Engineer: The target is bacterial methylglyoxal synthase: MLRIAMIAHDGKKADLVSFLLHNKELFKSSQLIATATTGSFLEKAGFKVTKVLSGPSGGDAQIGAKVANGEVDFVFFFRDPLGKHPHEPDVQMLMRLCDVHNIPLATNPASAEYLLKGMIADEHTDI

The starting binder is an antibody Fv: VH: QVQLVQSGAEVKKPGASVKVSCKAFGYTLTFRRMHWVRQAPGQGLEWVGWIRLNNGNTRYAQKFQGRVTMTRDTSISTAYMELSRLRSDDTAVYYCARAPILFEQDSFAYWGQGTMVTVSS VL: DIQMTQSPSSVSASVGDRVTIACQASQSIDDNLNWYQQRPGKAPQLLIYKASTLQSGVPSRFSGSGSGTDFTLTINSLQPEDFATYYCQQYWSFPLTFGGGTKLEIK

The predicted pose of the binder on its target:
Amino acid sequence: MLRIAMIAHDGKKADLVSFLLHNKELFKSSQLIATATTGSFLEKAGFKVTKVLSGPSGGDAQIGAKVANGEVDFVFFFRDPLGKHPHEPDVQMLMRLCDVHNIPLATNPASAEYLLKGMIADEHTDI
Amino acid sequence: QVQLVQSGAEVKKPGASVKVSCKAFGYTLTFRRMHWVRQAPGQGLEWVGWIRLNNGNTRYAQKFQGRVTMTRDTSISTAYMELSRLRSDDTAVYYCARAPILFEQDSFAYWGQGTMVTVSS
Amino acid sequence: DIQMTQSPSSVSASVGDRVTIACQASQSIDDNLNWYQQRPGKAPQLLIYKASTLQSGVPSRFSGSGSGTDFTLTINSLQPEDFATYYCQQYWSFPLTFGGGTKLEIK
Repeated sequence: MLRIAMIAHDGKKADLVSFLLHNKELFKSSQLIATATTGSFLEKAGFKVTKVLSGPSGGDAQIGAKVANGEVDFVFFFRDPLGKHPHEPDVQMLMRLCDVHNIPLATNPASAEYLLKGMIADEHTDI
Repeated sequence: QVQLVQSGAEVKKPGASVKVSCKAFGYTLTFRRMHWVRQAPGQGLEWVGWIRLNNGNTRYAQKFQGRVTMTRDTSISTAYMELSRLRSDDTAVYYCARAPILFEQDSFAYWGQGTMVTVSS
Repeated sequence: DIQMTQSPSSVSASVGDRVTIACQASQSIDDNLNWYQQRPGKAPQLLIYKASTLQSGVPSRFSGSGSGTDFTLTINSLQPEDFATYYCQQYWSFPLTFGGGTKLEIK
């Protein structure tokens, strides 16, 4: 089972939900971890999600700790690049931890699509 | 098919170290975990930890933290488990194991043949 | 850590019997449970993953059910080759943990 972190800034939550719904069968067998508000959106869409705190309350840092502990395999973090966020240091820390631990990170729908294609291709490498 | 071939049996004295190898045939440069599981004679199965072969990331059971080191050599598709400061209760068969599909990384469809490690004075 | 409790520890049965083996988790693991068969002197073999999904090549007489904390492995029409020890294993969280095993013996 994959352990996948799901995070989206407010204006990107619908894009993240749409991405998962379009690929629902691939993510049904995965353990999904999300910040509180993102997790609630995913739950309403029919996904089973373990929720941490909201991003503003330190949820990004909680996910970062899980990345550091080897509890996360992939991160989908749909960021709003045009907004200023008071918790930006937590966002930067999470992204840095993905780099340090060599964990795949997609920050937008286009990157997520290619990461998913890579995941699917890896699924067939034993054939 | 993926096939896992392990190094041969070892006899060690207490306080020594052992390094067991597991060679994978097939695609080992993926995000899949290579797990290590041990079984003492007449006992059940015990998870030791995992290594992800493509990037070297590891996770160990707390019981083994500080005594176990898992490594890999991607050029020869081989994972290693080294256990140090051996005790008589480390006597066990050590298995490497792996899942066949990415989304079920912790369901072990492929197992090595096992490596018996005997620790005796 | 999540403890896995198997019962019974051993069972005797005849060829053709239906055998049921139980596994209980100390907390909810959803459907993240594997079943393994281990024949004497051999490595374990995966029978069932995700509580109820039959691994490729496993005979249809094997089935799994349950979710949450209570799980069962059922062997319909027991065959001579089914003599083995059976283990459950959770993969909800690390460390991965196994049940104590159930030894299946022919009468």

Where do they meet?

Analyst: Numbering runs sequentially along each chain. HC and LC mark the antibody's heavy and light chains, and unprefixed residues are the target's. The site includes acidic Asp73, Asp122, Glu123 and Asp126, hydrophobic Leu2, Leu26, Phe74 and Met119, and Met1 and Arg3 at the N-terminus. All structures and binding changes here are computed, not measured.

Engineer: What does HC Arg32His do?

Analyst: This CDR-H1 arginine hydrogen-bonds to the Asp122 backbone and forms a salt bridge with Asp126. The substitution is predicted to impair binding. No reliable pose emerges, but a short, mostly neutral histidine probably cannot maintain that bridge.

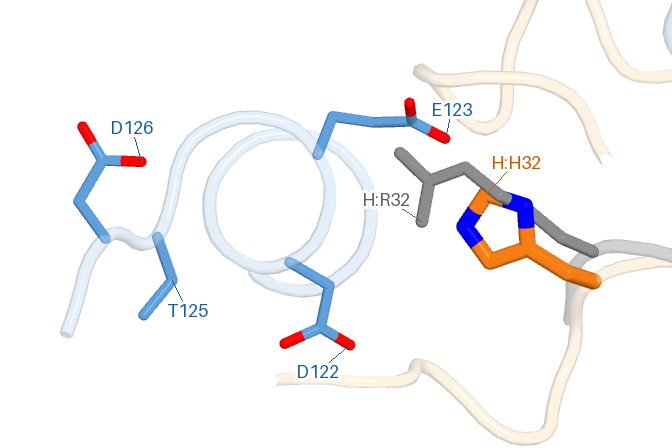
HC Arg32His near Asp122 and Asp126, with the old side chain gray, the new one orange and target residues blue. Here and below, any dashes link polar atoms that lie close in one sampled model; a bond that most other predictions lack is treated as absent in the text.

Engineer: And HC Arg59Tyr?

Analyst: The arginine, in CDR-H2, bonds to the Asn69 backbone and pairs with Glu71. The modelled interface improves, making this mutant the reference, the design to build on and compare against. Tyrosine rests against Asn69 and Gly70, which may suit a flat ring better than a flexible charged chain.

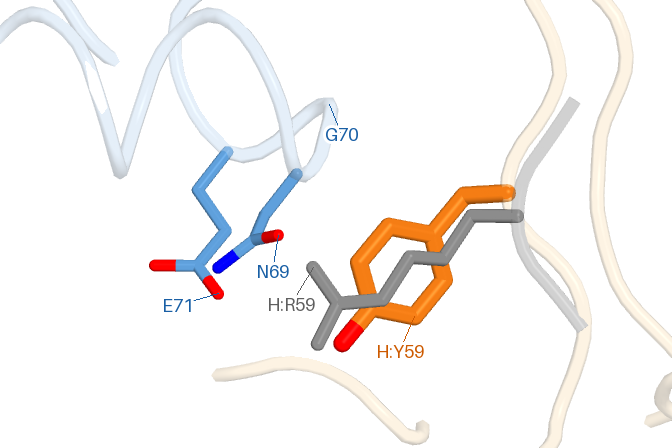
HC Arg59Tyr beside Asn69, Gly70 and Glu71.

Engineer: What about HC Arg32Lys?

Analyst: In the reference, the arginine bonds to the backbones of Asp122 and Glu123 and forms salt bridges with Glu123 and Asp126. Lysine outperforms it in silico and is kept. It retains the Asp122 and Asp126 links and adds a hydrogen bond to Thr125, which HC Thr30 now touches too. A smaller charged tip may fit this acidic stretch better.

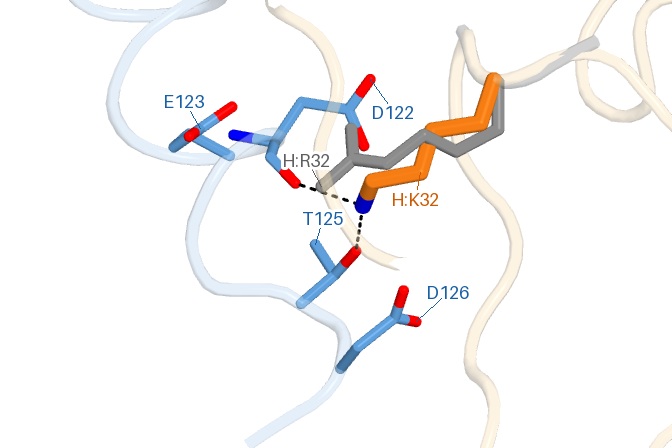
HC Arg32Lys with Asp122, Glu123, Thr125 and Asp126.

Engineer: How do HC Ile101Asp and HC Glu104Lys fare together?

Analyst: Within CDR-H3, the isoleucine lies against Glu123 and the glutamate only grazes Met1. The pair is predicted to destabilize the complex. Aspartate puts a negative charge beside Glu123, the new lysine hardly reaches Met1, and HC Lys32 loses its Thr125 bond. Repulsion is plausible, though neither substitution is isolated.

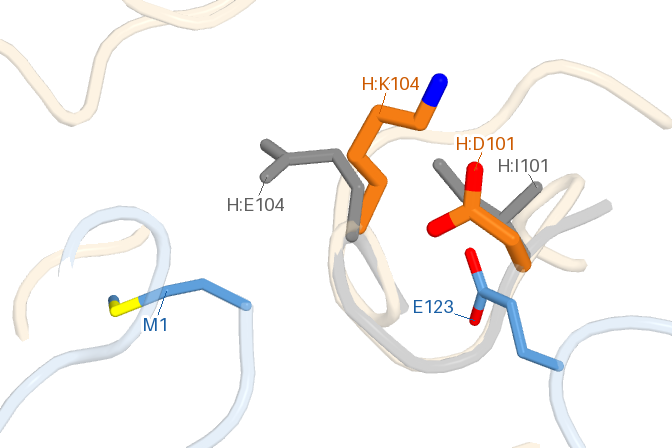
HC Ile101Asp and HC Glu104Lys with Met1 and Glu123.

Engineer: What happens with HC Asp106Thr?

Analyst: This CDR-H3 aspartate forms a salt bridge with Arg3. The modelled interface deteriorates sharply. The mutant cannot be placed with confidence, but losing the charge that offsets Arg3 is a likely cause.

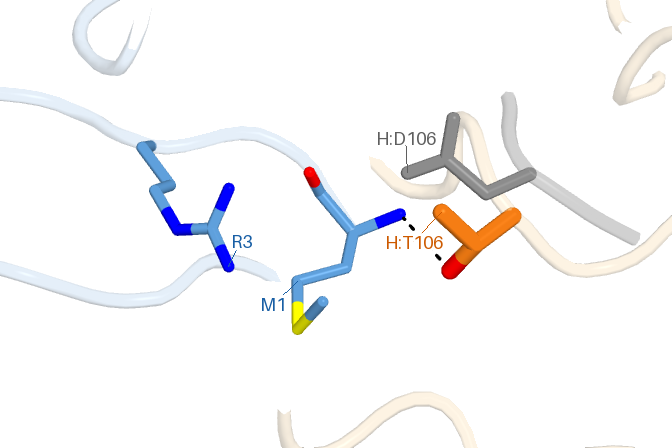
HC Asp106Thr near Met1 and Arg3.

Engineer: And HC Arg52Phe with HC Tyr59Arg?

Analyst: In CDR-H2, the arginine pairs with Asp73, while the tyrosine covers Asn69 and Gly70. This mutant underperforms badly in silico and has no dependable pose. It reverses an earlier gain, and phenylalanine cannot form a salt bridge, so both substitutions may contribute.

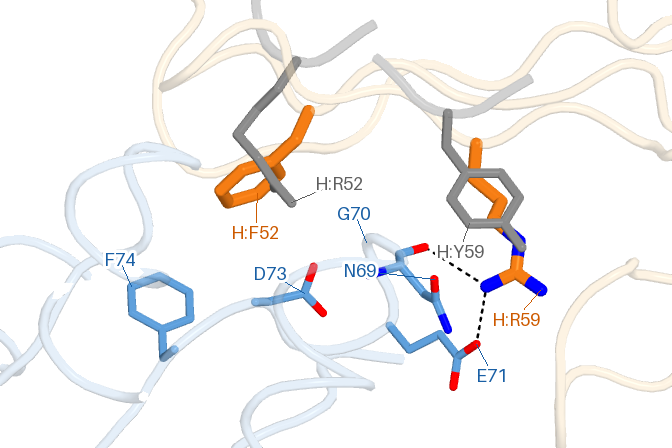
HC Arg52Phe and HC Tyr59Arg with Asn69, Gly70 and Asp73.

Engineer: What of HC Pro100Asn plus HC Phe103Tyr?

Analyst: Both sit in CDR-H3. The proline skims Glu123 and Asp126, and the phenylalanine nestles among Leu2, Leu26, Met119 and Glu123. Together the substitutions are predicted to impair binding. Tyrosine keeps the leucines and gains a backbone bond to Met1 but loses Met119 and Glu123, while asparagine stays peripheral. A hydroxyl may suit this greasy patch poorly, or removing proline may loosen the loop.

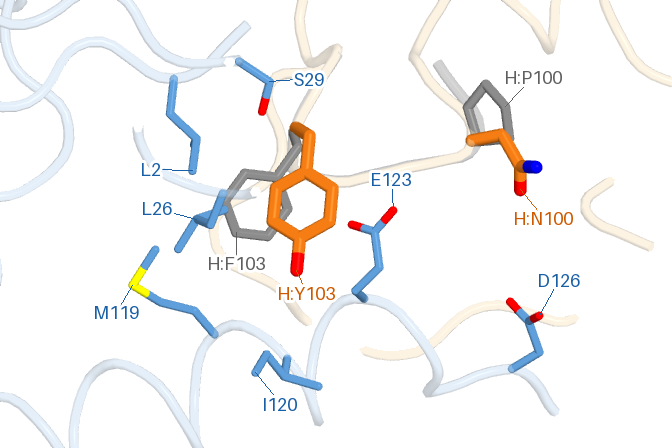
HC Pro100Asn and HC Phe103Tyr with Leu2, Leu26, Met119 and Glu123.

Engineer: How about HC Tyr59Asp?

Analyst: That removes the ring lying on Asn69 and Gly70, and is predicted to destabilize the complex severely. The new contacts are uncertain, but aspartate offers less packing surface and could be repelled by Glu71.

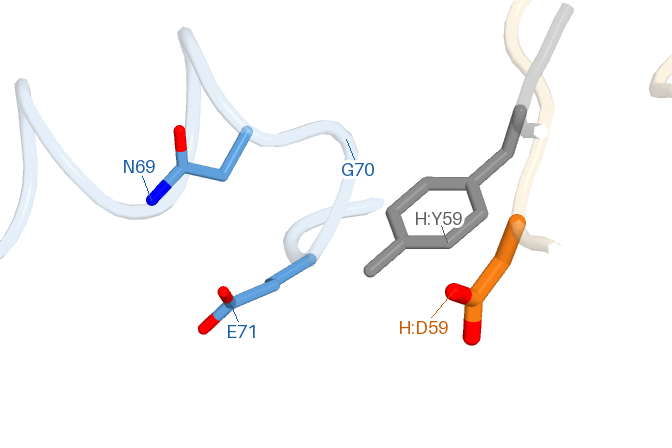
HC Tyr59Asp beside Asn69, Gly70 and Glu71.

Engineer: In the light chain, what does LC Phe94Tyr do?

Analyst: This CDR-L3 phenylalanine leans on Arg3. With tyrosine, the modelled interface deteriorates. The ring has no consistent target contact, HC Asp106 loses its bridge to Arg3, and HC Tyr59 leaves Asn69 and Gly70. Despite gains elsewhere, the hydroxyl seems to shift the fit unfavorably.

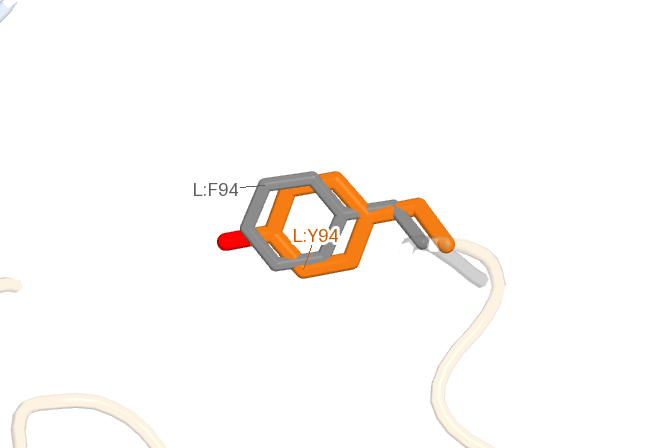
LC Phe94Tyr, with the old binder overlaid on the new pose and no target residue near enough to draw.

Engineer: And LC Trp92His?

Analyst: The tryptophan, also in CDR-L3, only brushes Met1, Arg3, Gln31 and Thr50. Histidine underperforms in silico. Its contacts are similarly faint and explain little, though HC Tyr59 again loses its packing, suggesting an indirect effect.

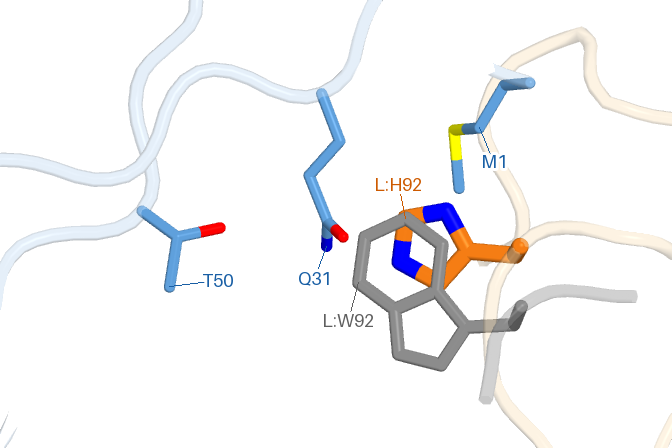
LC Trp92His with Met1, Gln31 and Thr50.

Engineer: What about HC Ile101Ser with LC Tyr91Arg?

Analyst: The isoleucine touches Glu123. The CDR-L3 tyrosine lies against Met1, and its backbone bonds to Arg3. This pair is predicted to improve binding greatly, and the mutant becomes the reference. Serine hydrogen-bonds to Glu123, while LC Arg91, HC Arg33 and HC Gln105 all gain bonds to the Met1 backbone. A neutral donor for Glu123 and a closer fit around the N-terminus could both help, so neither substitution gets sole credit.

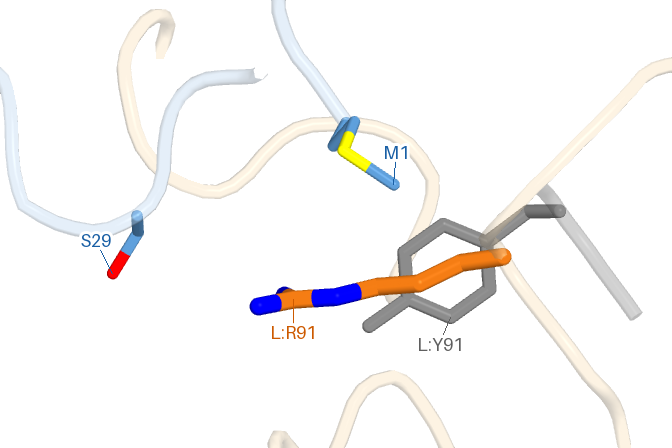
LC Tyr91Arg with Met1 and Ser29.

Engineer: And HC Lys32Tyr with HC Gln105Phe?

Analyst: The lysine engages Asp122, Glu123, Thr125 and Asp126, and the CDR-H3 glutamine holds Met1 through packing and a backbone bond. The modelled interface deteriorates markedly, leaving no trustworthy pose. Losing the charge probably hurts, as with histidine, but either new ring might also crowd the site.

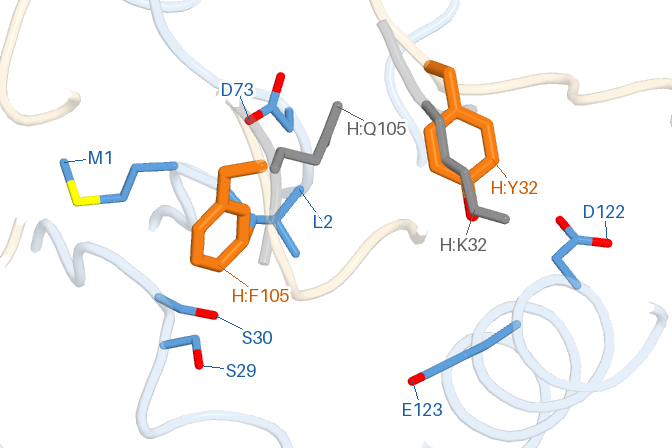
HC Lys32Tyr and HC Gln105Phe with Met1, Leu2, Asp122 and Glu123.

Engineer: How does HC Arg52Lys compare?

Analyst: The arginine forms a salt bridge with Asp73. Predicted binding is essentially unchanged, so the reference stands. Lysine preserves the bridge, although HC Gln105 loses its backbone bond to Met1. Charge appears to matter more than shape here.

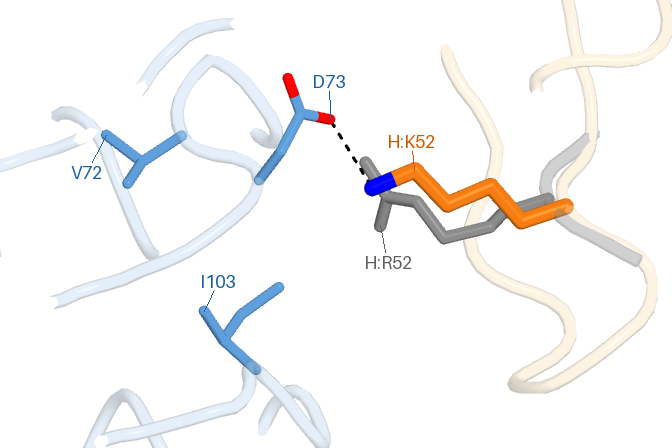
HC Arg52Lys near Val72, Asp73 and Ile103.

Engineer: What does HC Phe103Ile do?

Analyst: The ring contacts Leu2, Leu26, Met119 and Glu123. Replacing it is predicted to destabilize the complex. Isoleucine keeps Leu26 and Glu123 but misses the other two, and the bonds from HC Glu104 to Ser29 and LC Arg91 to Met1 disappear. It probably cannot span the patch.

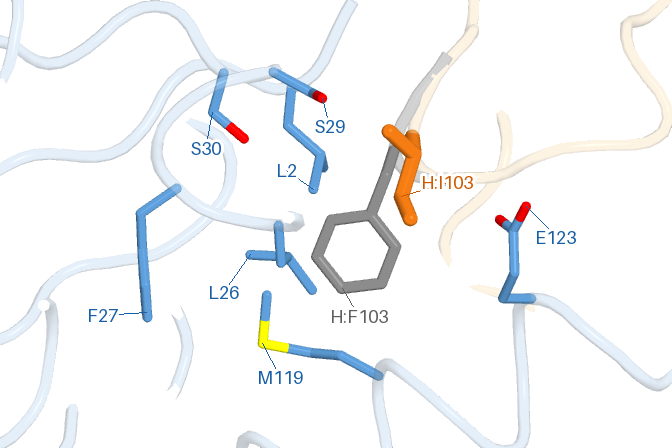
HC Phe103Ile among Leu2, Leu26, Met119 and Glu123.

Engineer: Which design is best overall?

Analyst: The one carrying HC Arg32Lys, HC Arg59Tyr, HC Ile101Ser and LC Tyr91Arg, which far outperforms the start in silico and has a confidently modelled interface: VH: QVQLVQSGAEVKKPGASVKVSCKAFGYTLTFKRMHWVRQAPGQGLEWVGWIRLNNGNTYYAQKFQGRVTMTRDTSISTAYMELSRLRSDDTAVYYCARAPSLFEQDSFAYWGQGTMVTVSS VL: DIQMTQSPSSVSASVGDRVTIACQASQSIDDNLNWYQQRPGKAPQLLIYKASTLQSGVPSRFSGSGSGTDFTLTINSLQPEDFATYYCQQRWSFPLTFGGGTKLEIK

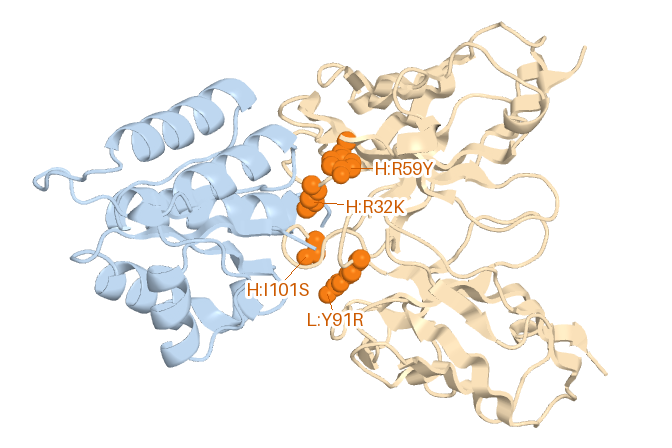
The final complex, with the target pale blue, the binder pale orange and the substituted side chains as orange spheres.

Engineer: So what does this target want from a binder?

Analyst: The predictions favor positive charges facing its acids: lysine at HC 32 for Asp126, and arginine or lysine at HC 52 for Asp73. HC 103 does best as phenylalanine, spanning Leu2, Leu26 and Met119. Serine at HC 101 and arginine at LC 91 are favored as a pair, bonding to Glu123 and Met1.

Around the N-terminus, the predictions also favor keeping LC Trp92, LC Phe94 and HC Asp106, though that aspartate ends up bonding to the Met1 backbone instead of Arg3. Tyrosine is preferred at HC 59, even though its packing is not evident in the final complex.

They argue against acids beside Glu71 or Glu123, removing the charges at HC 32, HC 52 or HC 106, and shrinking or hydroxylating the aromatic side chains near the N-terminus, with less certainty wherever substitutions come only in pairs.